Fitting a nanobody to a Bacillus globin

A tryptophan, with its broad indole ring, is the landmark of this site on a Bacillus globin. Around it, helices and loops present greasy side chains and some polar ones to our binder, a nanobody. Every structure and binding effect described here is computed, not measured.

Target sequence, possibly one domain of the protein: MNVTINITSSKEEQQKVAVPIEVYQAFERLKRSWSSLMPKEELNFLFLNIQLIGDFGDALTLKRFSRDNPTQYAAALAHGWKPQEDVQLAANVKNFLKQWLEDHGASDDPEAQREFANKVTLYMMGHFAKQK

Starting nanobody: QVQLVESGGRLVQTGGSLRLSCAASGDLSGLIAMGWFRQAPGKEREFVAAINGIGGRTYYADSVAGRFTISRDNAKNTVALQMNSLKPEDTAIYYCAALVLLRDGSSYTYWGQGTQVTVSS

Predicted complex (target, then binder):
Amino acid sequence: MNVTINITSSKEEQQKVAVPIEVYQAFERLKRSWSSLMPKEELNFLFLNIQLIGDFGDALTLKRFSRDNPTQYAAALAHGWKPQEDVQLAANVKNFLKQWLEDHGASDDPEAQREFANKVTLYMMGHFAKQK
Amino acid sequence: QVQLVESGGRLVQTGGSLRLSCAASGDLSGLIAMGWFRQAPGKEREFVAAINGIGGRTYYADSVAGRFTISRDNAKNTVALQMNSLKPEDTAIYYCAALVLLRDGSSYTYWGQGTQVTVSS
Repeated sequence: MNVTINITSSKEEQQKVAVPIEVYQAFERLKRSWSSLMPKEELNFLFLNIQLIGDFGDALTLKRFSRDNPTQYAAALAHGWKPQEDVQLAANVKNFLKQWLEDHGASDDPEAQREFANKVTLYMMGHFAKQK
Repeated sequence: QVQLVESGGRLVQTGGSLRLSCAASGDLSGLIAMGWFRQAPGKEREFVAAINGIGGRTYYADSVAGRFTISRDNAKNTVALQMNSLKPEDTAIYYCAALVLLRDGSSYTYWGQGTQVTVSS
């Protein structure tokens, strides 16, 4: 059985700006909360004027990021945001898969397949542990 | 903590006008926006109007645009909803809402207890 792995992102996801996980989470939480009373254009207005909003929690996270990374922040508002760790994780898993296939070919051996799955799993567990 | 108290709801005839008021008290240092929602019997709560705390920009549901006007008195921390050309379908409990950025980093929406508006034919 042939398994096709779709590793191609949509054009819109490829245009999104990678930001640190804490910045991504701040964007998403504020967007969710603020959407309860504000339309989409007003969310853009609030994010563009983040320096005028209070110095608490997620707003503070975005204030610091926009101060330290103004071009990346502006690009994220224009094109959307995505977690930086997801991009790096995907690239690292892709490279690990590529190397394993070059070393073993497209093996049907159940032991080789199990070893590969275990190595990818351990890598991902280590990655998520570092996010804490 | 934020407390919201609505007032002004009553019975009016179709085509009439009514002004609702909402007084906000408590810690408003993180105020992002205030607004009005309404809930008719058997229906879900729906957005009516909002005004943001930064530039005073106003937003309205399509169903009330041109008939309702939201305004804010920053000195008194009050928000008003002027309702003109009232229709029977505007009958609902009207709730004031305040969106606040809390010191723990979350954003939270506070709600008032509601004020009844009834529009008779």

Residues are numbered sequentially along each chain, not by an antibody scheme. Mutations are always in the binder, and each mutant is built on and compared with the incumbent, the best design so far.

1. Q: The binder's S107, in CDR3, hydrogen-bonds to the target's W34. Does binding get worse or better with S107F? A: Worse, the prediction says, and the mutant has no reliable placement. Phenylalanine probably costs that bond while adding bulk beside the indole. The starting design stays.

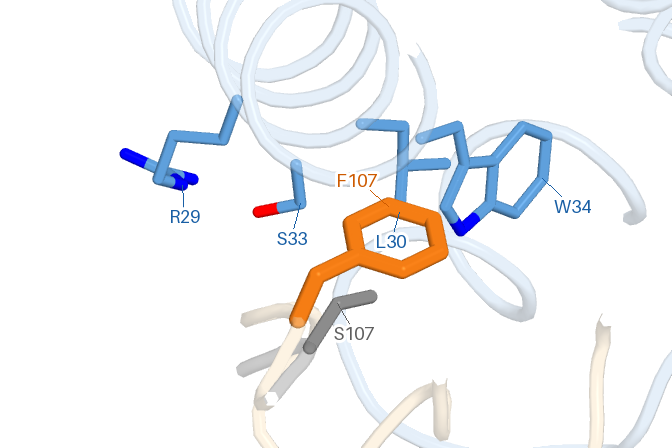
S107F laid onto the earlier design's pose near target S33 and W34, with the old side chain gray, the new one orange and target residues blue. These views use one predicted model apiece and draw its polar contacts as dashes; the description keeps to bonds found in a majority of the models.

2. Q: Suppose A50K replaces a CDR2 alanine that just grazes the target's L37 and M38. What happens to binding? A: It is predicted to weaken, and the mutation is dropped. No convincing complex emerges, perhaps because a long, charged lysine suits these greasy neighbours poorly.

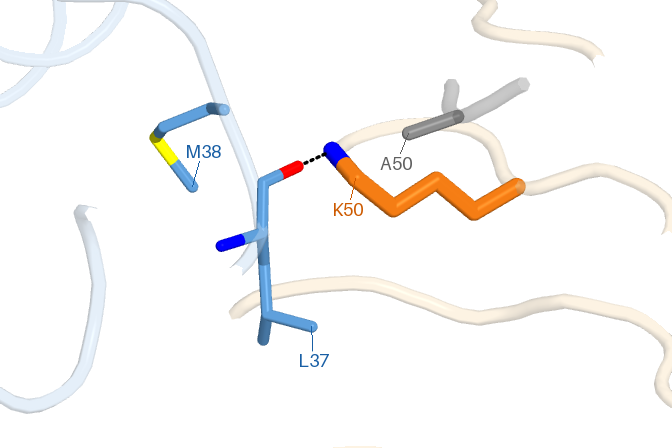
A50K beside target L37 and M38.

3. Q: The binder's Y59, in CDR2, rests on target M38, P39 and E42 and hydrogen-bonds to that glutamate. What is the expected outcome of Y59K? A: Diminished predicted binding, with the docking left uncertain. Lysine might look like a partner for E42, but nonpolar packing may matter more here than charge. Tyrosine stays.

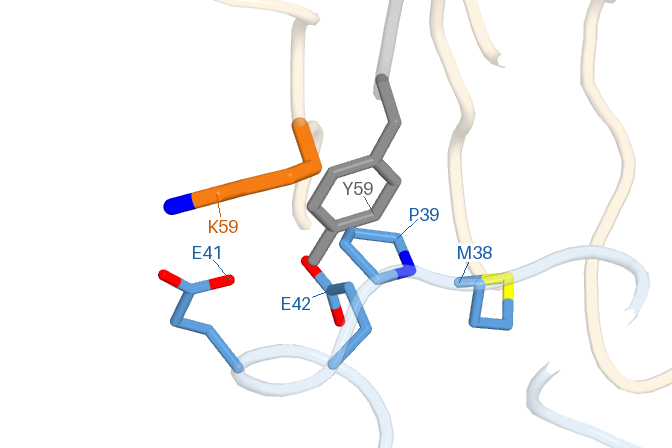
Y59K with target M38, P39, E41 and E42.

4. Q: In CDR3, G105 brushes target F56, G57 and D58, while S107 and T109 hydrogen-bond to target W34 and S36 respectively. Would G105Y+S107D+T109L beat the incumbent? A: No, it is predicted to fall short, and its position on the target is unclear. Removing both hydroxyls may cost those bonds, though no single mutation can be blamed.

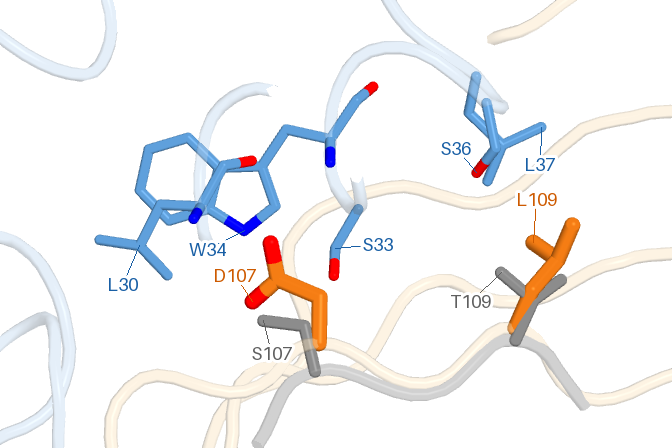
T109L and S107D laid onto the earlier design's pose near target S33, W34, S36 and L37.

5. Q: The binder's M34, in CDR1, has no steady contact with the target. How would M34S change engagement? A: Predicted engagement is about unchanged. The serine only skims target L37, apparently too little to matter in this design, so the incumbent stands.

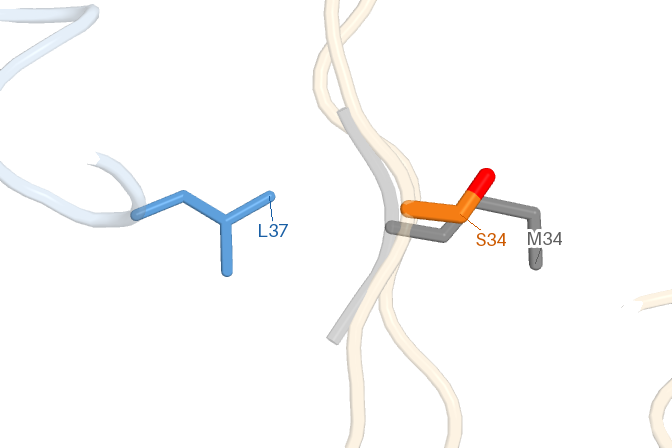
M34S near target L37.

6. Q: G30 in CDR1 grazes target F56, N52 in CDR2 packs against and hydrogen-bonds to target E42, and T109 bonds to target S36. Would G30N+N52T+T109N make the complex more or less stable? A: More stable, by prediction, and it becomes the incumbent. T52 now lies against target M38 and F45, N30 lightly touches target G54 and F56, and N109 skims target S36 and L37. Elsewhere, the binder's I54 leaves target F45 and L46, and its Y59 stops bonding to E42. Threonine's methyl group may suit the greasy patch, but the mutations share the credit.

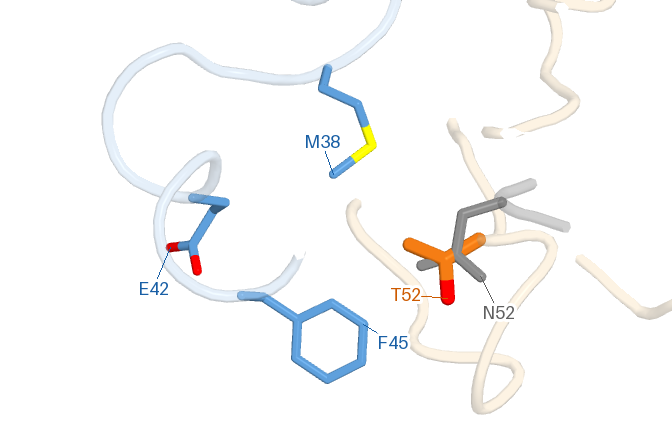
N52T among target M38, E42 and F45.

7. Q: L102, in CDR3, has only a faint contact with target F56. Is binding worse or better with L102F? A: Predicted to be worse, with no dependable pose, so leucine stays. So slight a contact does not explain the loss; a rigid ring might disturb the loop itself.

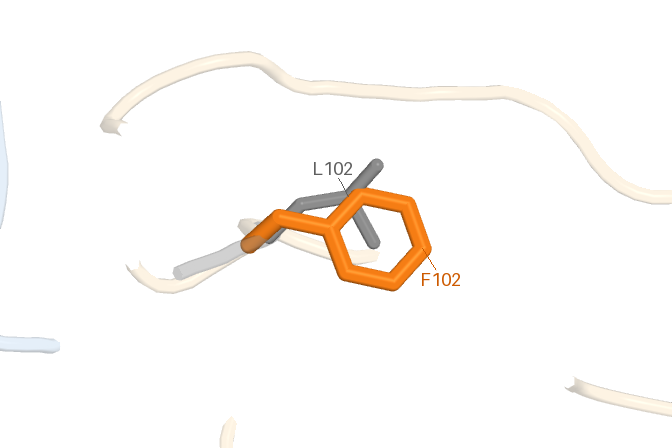
L102F, with no target residue close enough to be drawn.

8. Q: I32 in CDR1 now packs against target W34, L46 and I53, the binder's M34 grazes target L37, and R103 in CDR3 leans on target F56. Suppose I32L+M34Y+R103I goes in: what happens? A: Predicted binding weakens sharply, and the mutant cannot be placed with confidence. Reshaping the well-surrounded I32 could spoil its fit, but either companion mutation could also be responsible. None is kept.

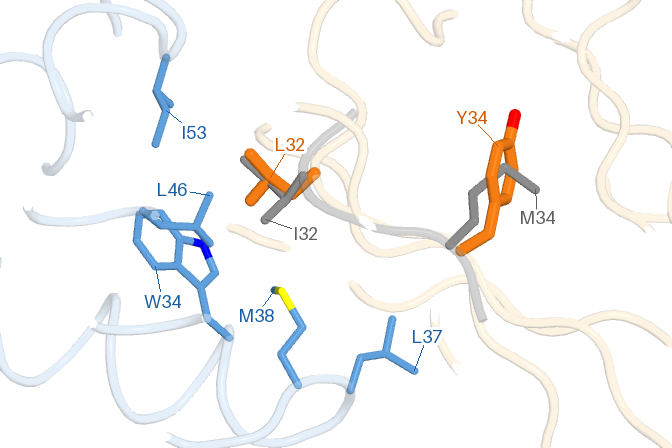
I32L and M34Y with target W34, L37, M38, L46 and I53.

9. Q: I54 in CDR2 sits against target L52 and I53; in CDR3, L99 sits against target W34 and L37, and G105 skims target F56, G57 and D58. What is expected of I54Y+L99G+G105R? A: Greatly diminished predicted binding and no settled pose, so the incumbent holds. Glycine strips away the side chain covering the tryptophan, a plausible cause, though the larger tyrosine and arginine may contribute.

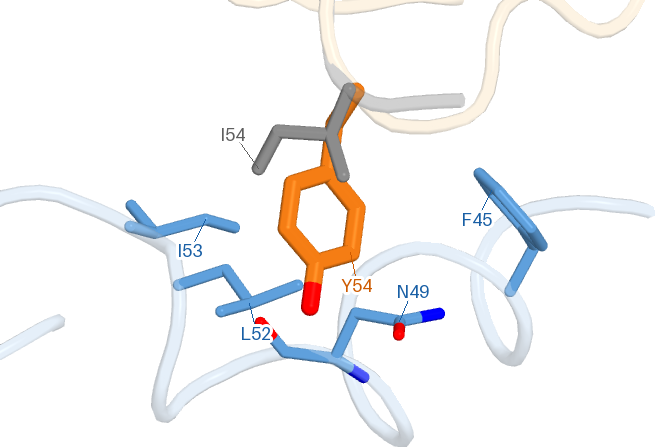
I54Y laid onto the earlier design's pose near target F45, N49, L52 and I53.

10. Q: The binder's Y59 covers target M38, P39 and E42, its L99 meets target W34 and L37, and L101 in CDR3 meets target G54 and F56. Would Y59T+L99F+L101F beat the incumbent? A: No, it is predicted to fall far short, without a credible docking. The rings may crowd spaces that leucine fills well, but their effect cannot be separated from the threonine's.

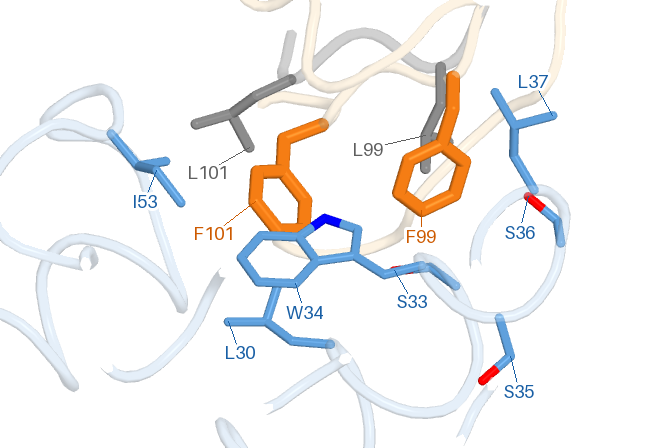
L101F and L99F laid onto the earlier design's pose near target L30, W34, L37 and I53.

11. Q: The binder's N30 lightly touches target G54 and F56. How would N30F change engagement? A: It weakens predicted engagement and leaves the binding mode unresolved. A nearby target phenylalanine is apparently not enough to make a ring welcome here, and asparagine stays.

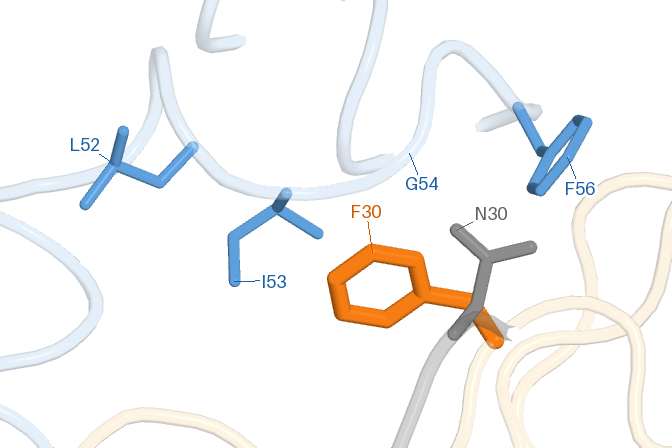
N30F near target L52, I53, G54 and F56.

12. Q: If N30L replaced that same asparagine at the edge of target G54 and F56, would the complex be more or less stable? A: Much less stable, as computed, with no trustworthy pose, so it is discarded. Leucine is close to asparagine in size, which suggests that polarity or CDR1's preferred backbone shape matters here.

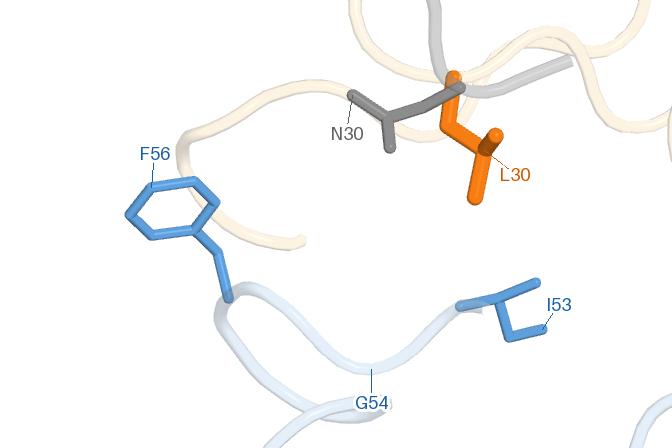
N30L near target I53, G54 and F56.

13. Q: The binder's M34 grazes target L37, its T52 rests on target M38 and F45, and its L101 on target G54 and F56. Does binding get worse or better with M34S+T52L+L101F? A: Worse, in the prediction, and the arrangement is uncertain. Larger side chains at the packed positions may not fit. L101F has now appeared in two losing mutants, but never alone. The incumbent stays.

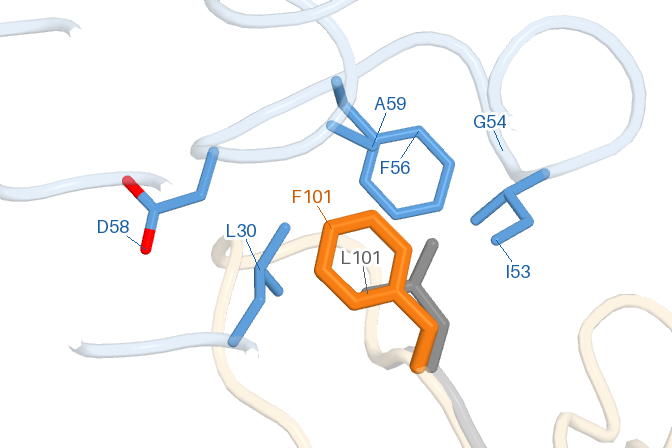
L101F with target L30, I53, G54, F56 and A59.

14. Q: Suppose M34S alone goes into the incumbent, where the methionine just reaches target L37. What happens to binding? A: It is predicted to improve, giving a new incumbent. Serine touches L37 just as lightly, so the contacts do not explain the gain. The same mutation was neutral in the starting design, so its value seems to depend on the rest of the binder.

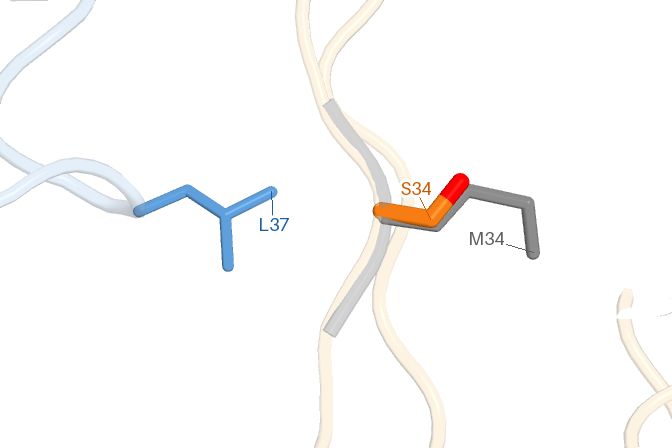
M34S beside target L37.

15. Q: The binder's N30 still only brushes target G54 and F56. What is the expected outcome of N30Y? A: Diminished predicted binding, so asparagine stays. Tyrosine does pack against both target residues, but the binder's I32 loses target I53. As with phenylalanine and leucine, a greasier side chain may unsettle CDR1, costing more than the extra contact earns.

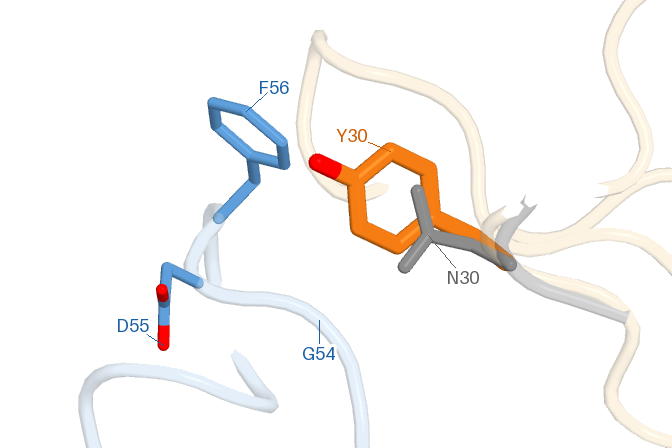
N30Y with target G54, D55 and F56.

16. Q: The binder's Y59 lies on target M38, P39 and E42, without its original hydrogen bond. Would Y59I beat the incumbent? A: Yes, it is predicted to bind better, and it takes over. Isoleucine keeps P39 and E42 but lets go of M38; the binder's T52 gains target L46, while its I54 loses target I53. Unlike lysine, a compact nonpolar side chain may preserve the useful packing and let CDR2 settle.

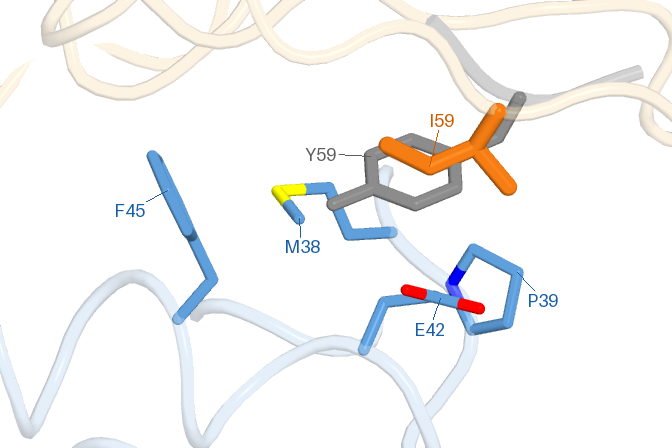
Y59I with target M38, P39, E42 and F45.

17. Q: The binder's T52 now nestles among target M38, F45 and L46. How would T52S change engagement? A: It greatly weakens predicted engagement, so threonine stays. Serine loses M38 and hardly reaches F45 and L46. The binder's A33 gains target L37, but N109 loses a hydrogen bond it has by now formed with target S36. Threonine's extra methyl group probably fills a greasy hollow that serine leaves empty.

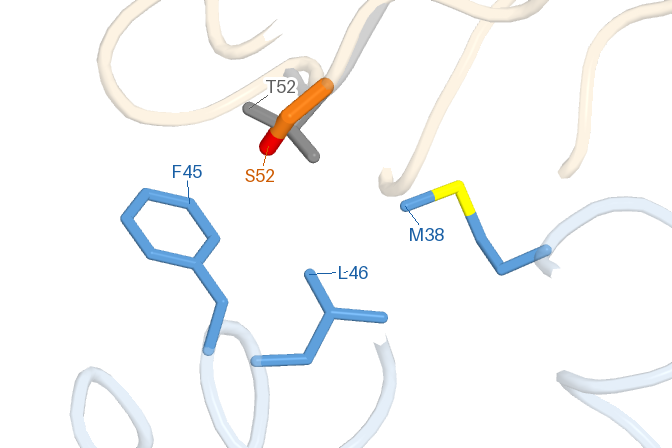
T52S with target M38, F45 and L46.

18. Q: The binder's L102 only skims target F56. With L102M, would the complex be more or less stable? A: About equally stable, by prediction, so leucine is retained. Methionine makes the same glancing contact, and its flexible chain may be easier to accommodate than phenylalanine's ring.

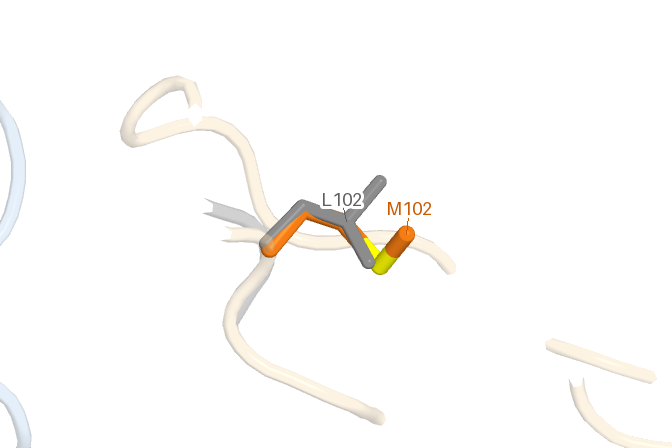
L102M, with no target residue near enough to be shown.

The best design is mutant 16, carrying G30N+M34S+N52T+Y59I+T109N. It is predicted to bind far better than the starting nanobody, although confidence in its modelled interface is only moderate.

Final nanobody: QVQLVESGGRLVQTGGSLRLSCAASGDLSNLIASGWFRQAPGKEREFVAAITGIGGRTIYADSVAGRFTISRDNAKNTVALQMNSLKPEDTAIYYCAALVLLRDGSSYNYWGQGTQVTVSS

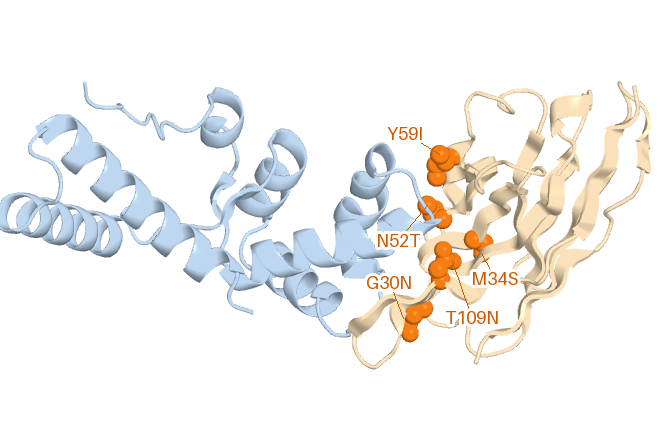
The final complex, with the target pale blue, the binder pale orange and side chains that differ from the start as orange spheres.

So what does this target want? The predictions favor closely fitted, mostly nonpolar side chains at the centre. The binder's I32 and L99 cover target W34, with I32 also reaching target L46 and I53, and L99 joining framework F37 on target L37. The binder's A33 meets target M38. The clearest preference is for threonine at binder position 52, against target M38, F45 and L46. Isoleucine is favored at binder position 59, against target E42 and P39, where framework F47 also packs. Farther along, the binder's I54 meets target N49 and L52, while its L101 and R103 lie on target F56.

Polar partners complete the modelled interface. The binder's R57 forms a salt bridge with target E42 and rests on target F45, its S107 hydrogen-bonds to target W34, and its N109 bonds to target S36, backbone included. In this setting the predictions also favor asparagine at binder position 30 and serine at 34, though both hardly touch the target.

They argue against lysine at binder positions 50 and 59, phenylalanine at 102 and 107, large greasy residues at 30, and trimming 52 to serine. Changes at binder positions 32, 54, 99, 101, 103 and 105 appear only in losing combinations, so caution there rests on weaker evidence.